User: The target is a bacterial T/G mismatch-specific endonuclease, a DNA repair enzyme.

Target sequence: MSRIKSRDTKPEIRLRSLLHNLGYRFRLHRKDLPGNPDIVLPKYRKIIFVHGCFWHRHEGCKMAYKVKSNIEKWERKFSQNIRRDKTNKEKLIELGWDVHVIWECETKNDEILLRIINKIFQN

Starting 64-residue minibinder: GALTDFEAIVIEGFGVDPEEFYREFPNLTEADLKDPRVRRRLRRYLRQYMKEPDLDLLFDDDDQ

Computed backbone of the complex, before any changes:
């Protein structure tokens, strides 16, 4: 029994809504692909991850809050996520996917998000 | 401290509205962050902002 989870994050919902309104077809196929990609577009052979800026350490971003205590613990968690991101991207590229990242902060403004989507699909 | 960082991560790191957050959790303490019932309420509220693996990492105390 396949379940569509109602627990999608606000950034994911904003991206999916815009993609749908632009006429793009996409699927969620978390189980069978490295990294459980947020958006899979088989027609274009593209994958889009929506990265939270805090956990995935978006450089130069205010949302990548710099923790002030237990710094070594947090740095280990961040390093683990960054290494996992790289490994999953490499595996997906090996499987023939064109892999893209959209940061959470980039989903907050429709004009910025539309510009990014247009760049991803221009070719 | 741990509570201060938790609140800043939620508000600054994930863009949760501070007024809404403190209305939902008005007297949060550091001990509450380890209380299973409070954690369940926090997870239920925060899943609109964070994916489940992120919530697991946020509440993971095992690698002290």
């Amino acid at each position: 029994m396949s379940r569509i989870k109602s627990r999608d994050t606000k950034p994911e919902i904003r991206l999916r809504s815009l993609l749908h309104n632009l006429g793009y077809r996409f699927r969620l196929h978390r189980k069978d692909l490295p990294g459980n990609p947020d958006i899979v577009l088989p027609k274009y052979r593209k994958i889009i991850f929506v990265h939270g800026c805090f956990w995935h350490r978006h450089e130069g971003c205010k949302m990548a809050y710099k923790v002030k205590s237990n710094i070594e613990k947090w740095e280990r968690k961040f390093s683990q996520n960054i290494r996992r991101d790289k490994t999953n991207k490499e595996k997906l590229i090996e499987l023939g996917w064109d892999v893209h990242v959209i940061w959470e902060c980039e989903t907050k403004n429709d004009e910025i998000l539309l510009r990014i989507i247009n760049k991803i699909f221009q070719n | 401290g741990a509570l201060t960082d938790f609140e800043a991560i939620v508000i600054e790191g994930f863009g949760v509205d501070p007024e809404e957050f403190y209305r939902e959790f008005p007297n949060l303490t550091e001990a509450d962050l380890k209380d299973p019932r409070v954690r369940r309420r926090l997870r239920r509220y925060l899943r609109q902002y964070m994916k489940e693996p992120d919530l697991d990492l946020l509440f993971d105390d095992d690698d002290q």

What is the site like?

Reply: It centers on the target's aromatic F54, W55, Y65 and W74, bordered by charged residues such as K10, D38, K73 and K77. All structures and binding changes here are computed, not measured, and reflect how a structure predictor rates each variant's interface.

User: What do the binder substitutions D5→E, F14→Y and Y45→F do?

Reply: D5, in helix 1, hydrogen-bonds to target Y65 and S69, loop residue F14 lies against target F54 and W55, and Y45 in helix 4 has no lasting contact. The ranking hardly moves, so the starting design remains the incumbent. E5 keeps those bonds and Y14 adds one to target W55, suggesting that these conservative changes preserve the fit.

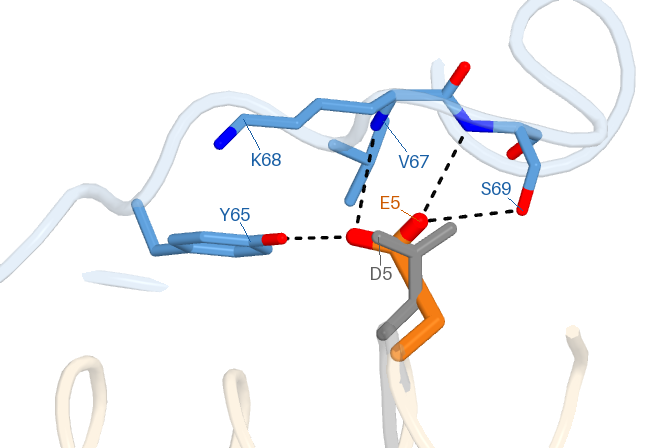
D5→E is shown with the old side chain gray, the new one orange, and target Y65, V67, K68 and S69 blue. These views use one predicted model apiece and draw its polar contacts as dashes; the text goes by what most predictions agree on, which may be fewer bonds.

User: And Y49→E?

Reply: Y49, in helix 4, touches and hydrogen-bonds to target K10. Predicted binding is about the same, and the incumbent stays. The binder shifts, E49 bonds to target T9, and binder D54 pairs with target K77, perhaps offsetting lost bonds to target K10.

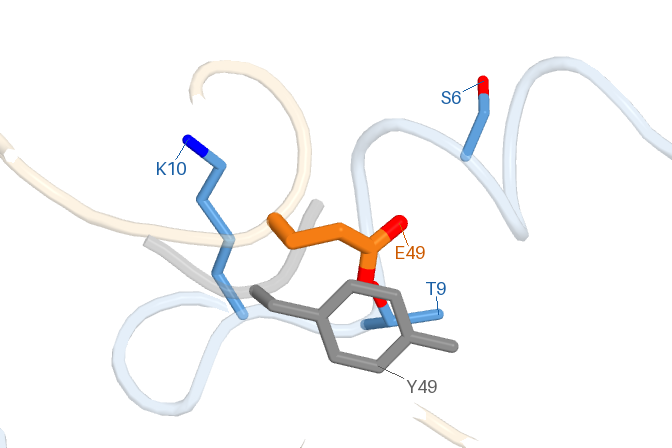
Y49→E appears with target S6, T9 and K10.

User: What about I9→S, E12→Q and Q48→K?

Reply: In helix 1, I9 nestles among target F54, Y65, V67 and W74, while binder E12 grazes target K62, M63 and Y65. Q48, in helix 4, bonds to target K10. The variant ranks lower and cannot be placed reliably. Losing hydrophobic contact at position 9 is a plausible but unisolated cause.

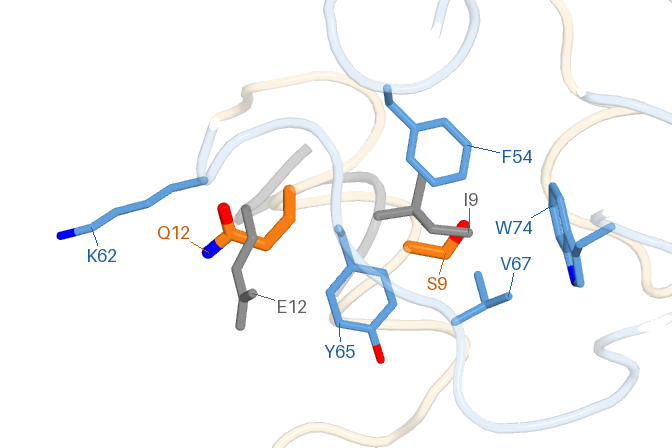
I9→S and E12→Q are overlaid on the incumbent's pose, near target F54, K62, Y65 and W74.

User: D63→E?

Reply: D63, in the binder's tail, skims target K73, R76 and K77. The calculation is essentially indifferent, and D63 stays. E63 only brushes target R76, so the position seems peripheral.

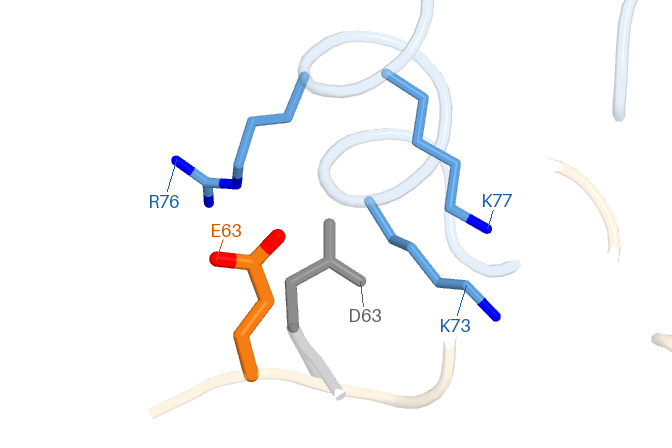
D63→E is drawn with target K73, R76 and K77.

User: How do F14→T, K51→V and L58→V fare?

Reply: F14 covers target F54 and W55, loop residue K51 forms salt bridges with target E12 and D38, and L58 in helix 5 grazes target W55 and W74. The combination is expected to reduce affinity. No dependable pose emerges; lost packing, lost charge pairing or both could be responsible.

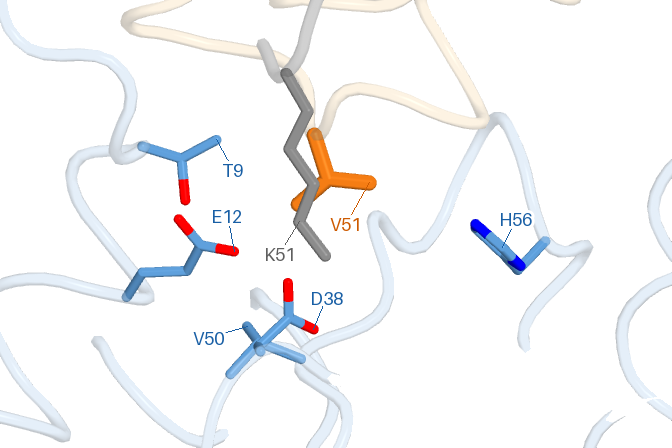
K51→V appears with target E12, D38 and V50.

User: What does L57→M do?

Reply: L57, in helix 5, rests on target W55, and its backbone bonds to target K77. The modelled interaction is about as strong, leaving the incumbent in place. Methionine also reaches target K77 and N81, apparently without adding much.

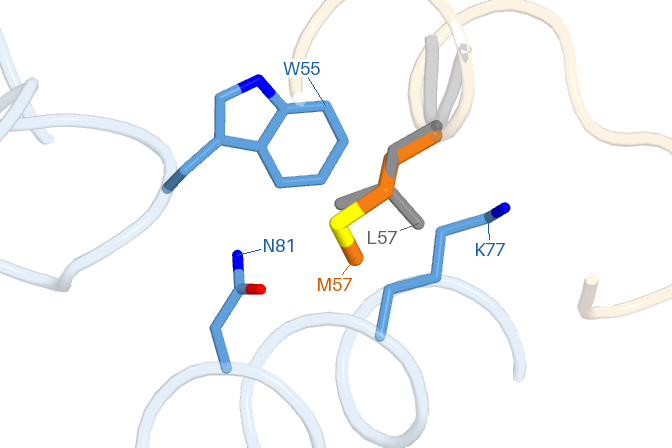
L57→M is shown beside target W55, K77 and N81.

User: And E52→Y with L58→M?

Reply: E52, in helix 5, forms a salt bridge with target R7, and L58 lightly touches target W55 and W74. The variant ranks about level and is not kept. M58 sits more firmly on both tryptophans while Y52 loses contact, so gain and loss may cancel.

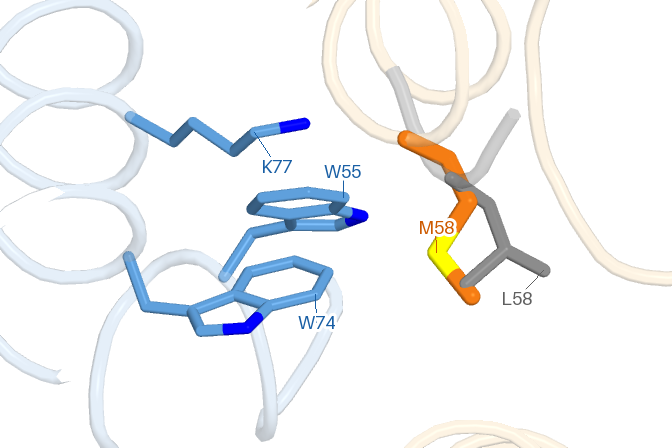
L58→M appears with target W55, W74 and K77.

User: What about L57→Y?

Reply: The leucine side chain leans on target W55. This variant is predicted to bind far better and becomes the incumbent. Y57 spreads across target W55, K73, W74 and K77 and hydrogen-bonds with K73, while binder D54 gains a salt bridge to target K77. The broad ring probably suits this surface of tryptophans and long lysine side chains.

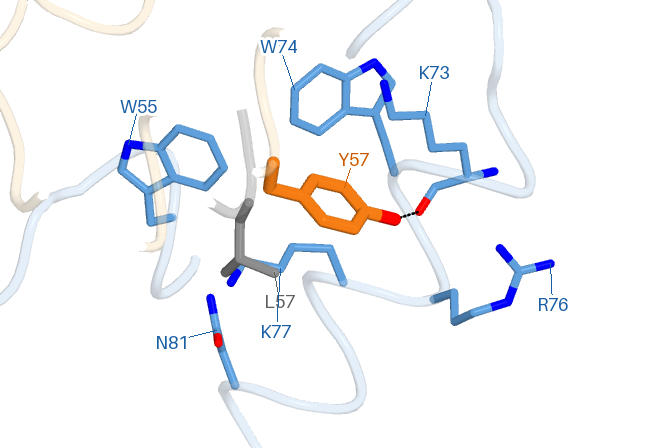
L57→Y is drawn among target W55, K73, W74 and K77.

User: P53→S?

Reply: P53, in helix 5, has no persistent target contact. The substitution is strongly disfavored by the calculation. Serine makes none either, but D54 loses its bridge to target K77 and Y57 its bonds to target K73. In this design, proline's rigidity may help position the helix.

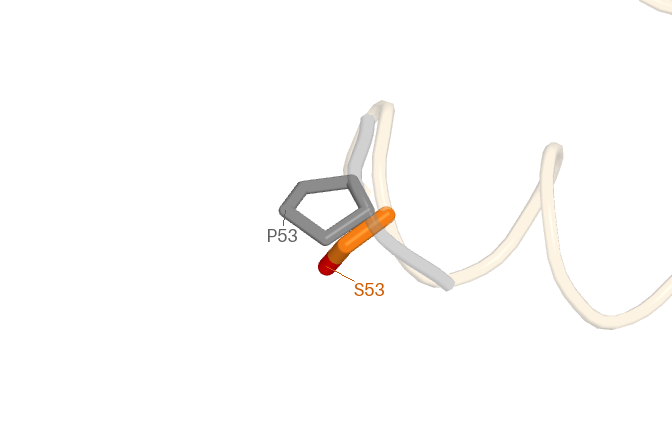
P53→S is shown with no target residue near enough to draw.

User: What if E12→F accompanies P53→S?

Reply: Binder E12 now lies against target Y65, while P53 stays clear of the target. The pair ranks far lower. F12 only grazes target K62 and M63, and D54 again loses its salt bridge, suggesting the same difficulty as with serine alone.

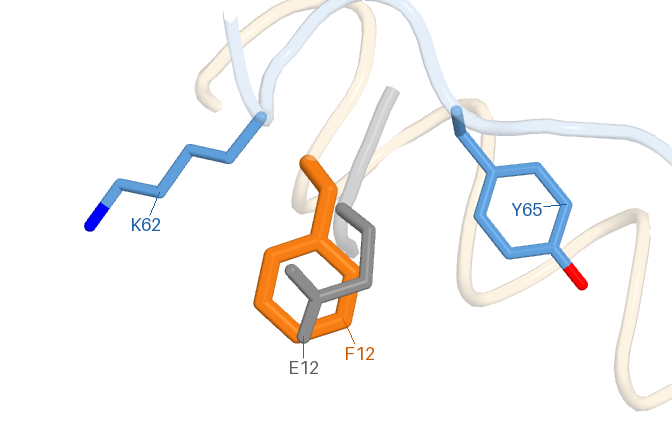
E12→F appears with target K62 and Y65.

User: How about Y49→S?

Reply: Y49 rests against target K10. The modelled interaction gets much weaker. S49 touches target R7 instead, and binder Q48 loses its backbone bond to target K10. Glutamate is tolerated in the starting design despite losing that same bond, so these contacts do not fully explain the drop.

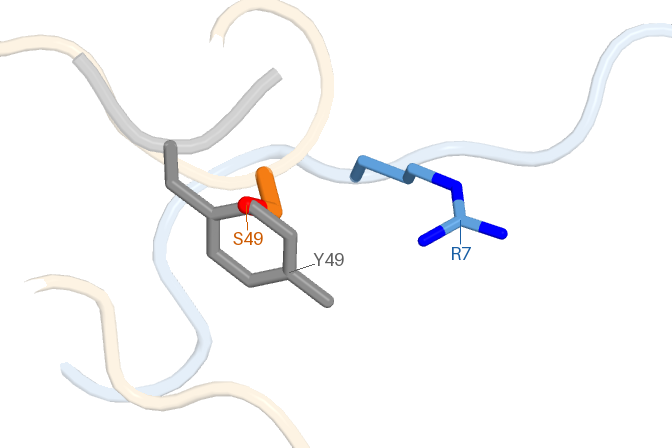
Y49→S is shown near target R7, with the old binder overlaid on the new pose.

User: And A2→L?

Reply: A2, in the binder's opening loop, has no regular partner on the target. The variant is predicted to bind worse. Leucine finds no partner either, so the contacts offer no explanation.

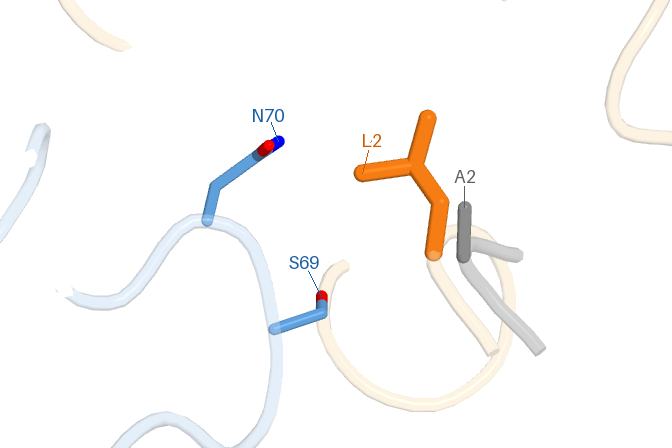
A2→L is drawn with target S69 and N70.

User: What happens with A8→M and D54→L?

Reply: A8, in helix 1, touches target Y65; D54, in helix 5, touches target W55 and pairs with K77. Together the substitutions are expected to reduce affinity sharply. The binder docks differently, with M8 on target W55 and W74 and L54 on target Y65. The added hydrophobic groups may encourage a competing arrangement.

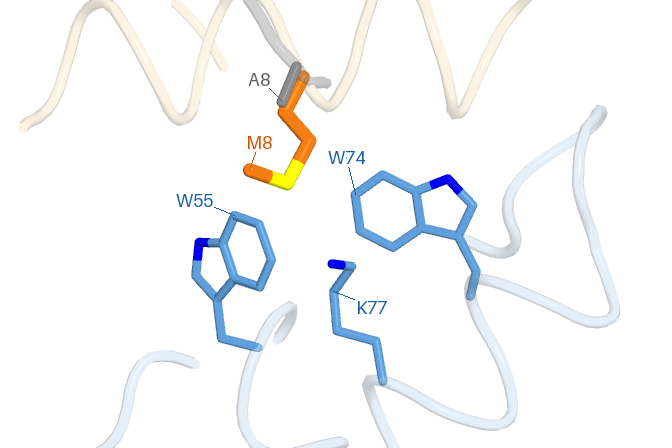
A8→M appears with target W55, W74 and K77, with the old binder overlaid on the new pose.

User: What about F6→L, E12→F and Y57→L?

Reply: F6, in helix 1, has no lasting target contact, binder E12 touches target Y65, and Y57 spans target W55, K73, W74 and K77. The variant ranks higher, and all three substitutions pass into the new incumbent. In a shifted pose, F12 lies among target F54, K62, M63 and Y65, L57 meets target W55, K77, Q80 and N81, and D5 bonds to target N70. Aromatic packing by F12 may help, but no substitution can be credited alone.

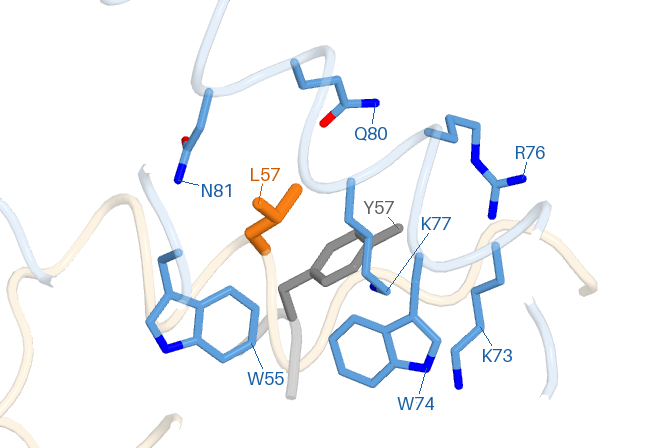
Y57→L is shown among target W55, K73, W74, K77, Q80 and N81.

User: P53→S with L58→F?

Reply: P53 now brushes target R84, and L58 rests on target W55. Predicted binding is far worse. F58 reaches target W55 and W74, but S53 loses contact and D5 trades target N70 for Y65. The extra aromatic contact apparently cannot make up for changes elsewhere.

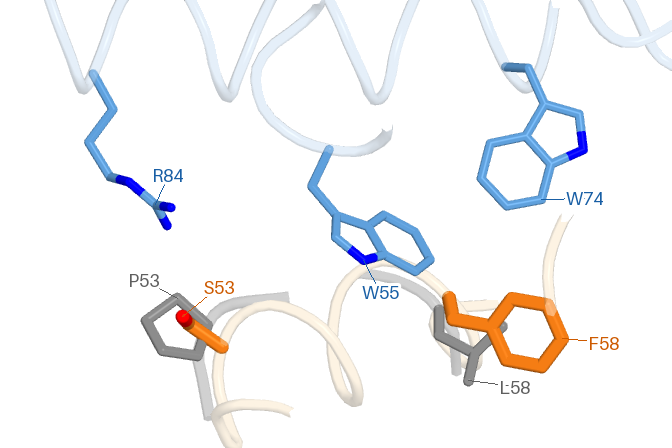
L58→F and P53→S appear with target W55, W74 and R84.

User: And Q48→T, D54→Q and D60→Y?

Reply: The backbones of Q48 and tail residue D60 bond to target K10 and K77, respectively. D54 touches target W55 and bonds to H56 and N81. The calculation disfavors this set. The pose shifts and those hydrogen bonds vanish, though Q54 still touches target W55. Their combined loss is a likely cause.

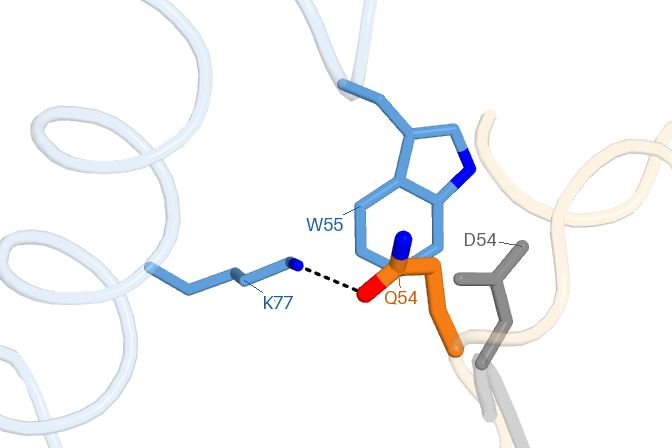
D54→Q is drawn near target W55 and K77, with the old binder overlaid on the new pose.

User: How do I9→Y, L57→H and L58→F fare?

Reply: I9 contacts target W74, both leucines meet target W55, and L57 also lines target K77, Q80 and N81. The variant ranks much lower, and its placement is uncertain. Three new rings may crowd the aromatic patch.

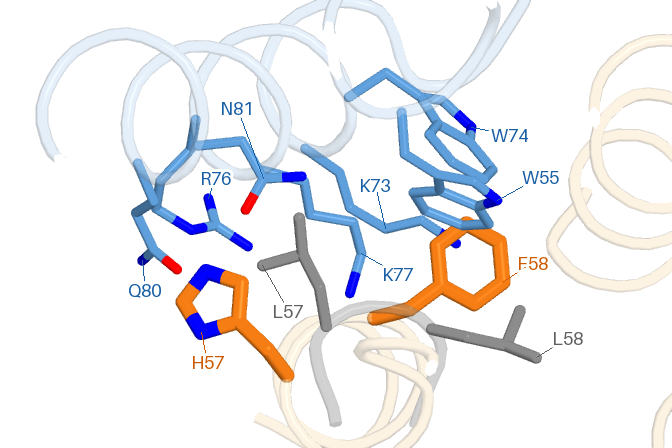
L57→H and L58→F are overlaid on the incumbent's pose, near target W55, W74, K77 and N81.

User: What does P53→S do alone in this incumbent?

Reply: Proline only skims target R84. The modelled interaction weakens greatly. Serine has no stable contact, and binder F12 and L3 come away from target F54 and Y65, respectively. The effect seems indirect, perhaps through how the binder is seated.

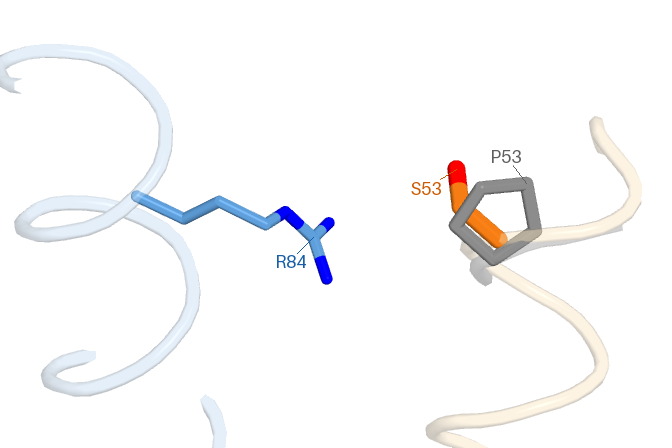
P53→S appears with target R84.

User: And I9→V with P53→S?

Reply: I9 sits against target W74, and P53 grazes target R84. The pair is favored by the calculation and becomes the incumbent. V9 contacts target F54, W55 and W74, while S53 brushes target R84. Since serine alone ranks far lower, valine makes the difference here, perhaps because its smaller side chain settles better among the rings. Whether serine contributes is unknown.

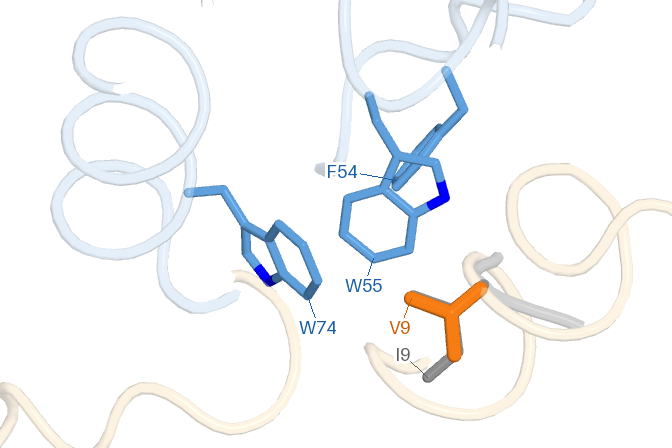
I9→V is shown with target F54, W55 and W74.

User: Which design ranks highest overall?

Reply: The one carrying F6→L, I9→V, E12→F and P53→S. It is predicted to bind far better than the start, with a confidently modelled interface.

Final sequence: GALTDLEAVVIFGFGVDPEEFYREFPNLTEADLKDPRVRRRLRRYLRQYMKESDLDLLFDDDDQ

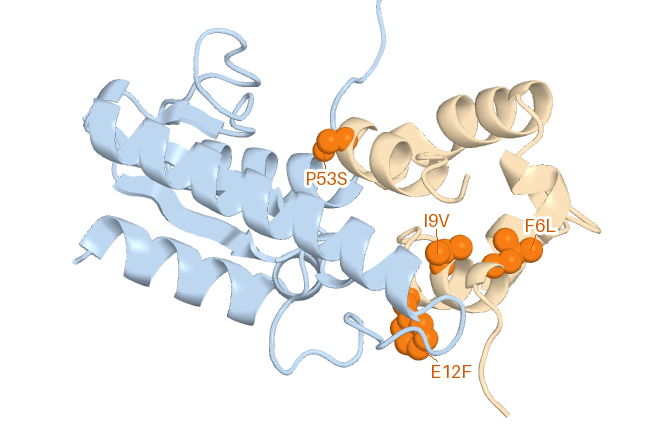
The final complex shows the target in pale blue and the binder in pale orange, with side chains that differ from the start as orange spheres.

User: What does this target want from a binder?

Reply: The predictions favor well-fitted hydrophobic cover for target F54, W55, Y65 and W74. The best design supplies a compact valine at binder position 9, an aromatic ring at 12 and leucine at 58, supported by A8 and M50. Position 57 suits a sizable side chain along target K77: tyrosine in the earlier pose, with leucine serving in the shifted one.

Around that core, the favored design keeps polar anchors. Binder D5 bonds to target S69, N70 and W74 and pairs with K73, binder D54 bonds to target H56 and N81, and binder K51 pairs with target D38. Binder Q48 and Y49 hold target K10.

The predictions disfavor serine at 49, leucine at 2, and combinations that strip hydrophobic contacts, replace polar anchors or put rings at 9, 57 and 58 together. They also depend on context: serine at 53 ranks far lower in every variant except the one with valine at 9, so even a position with almost no target contact is best judged together with the rest of the design.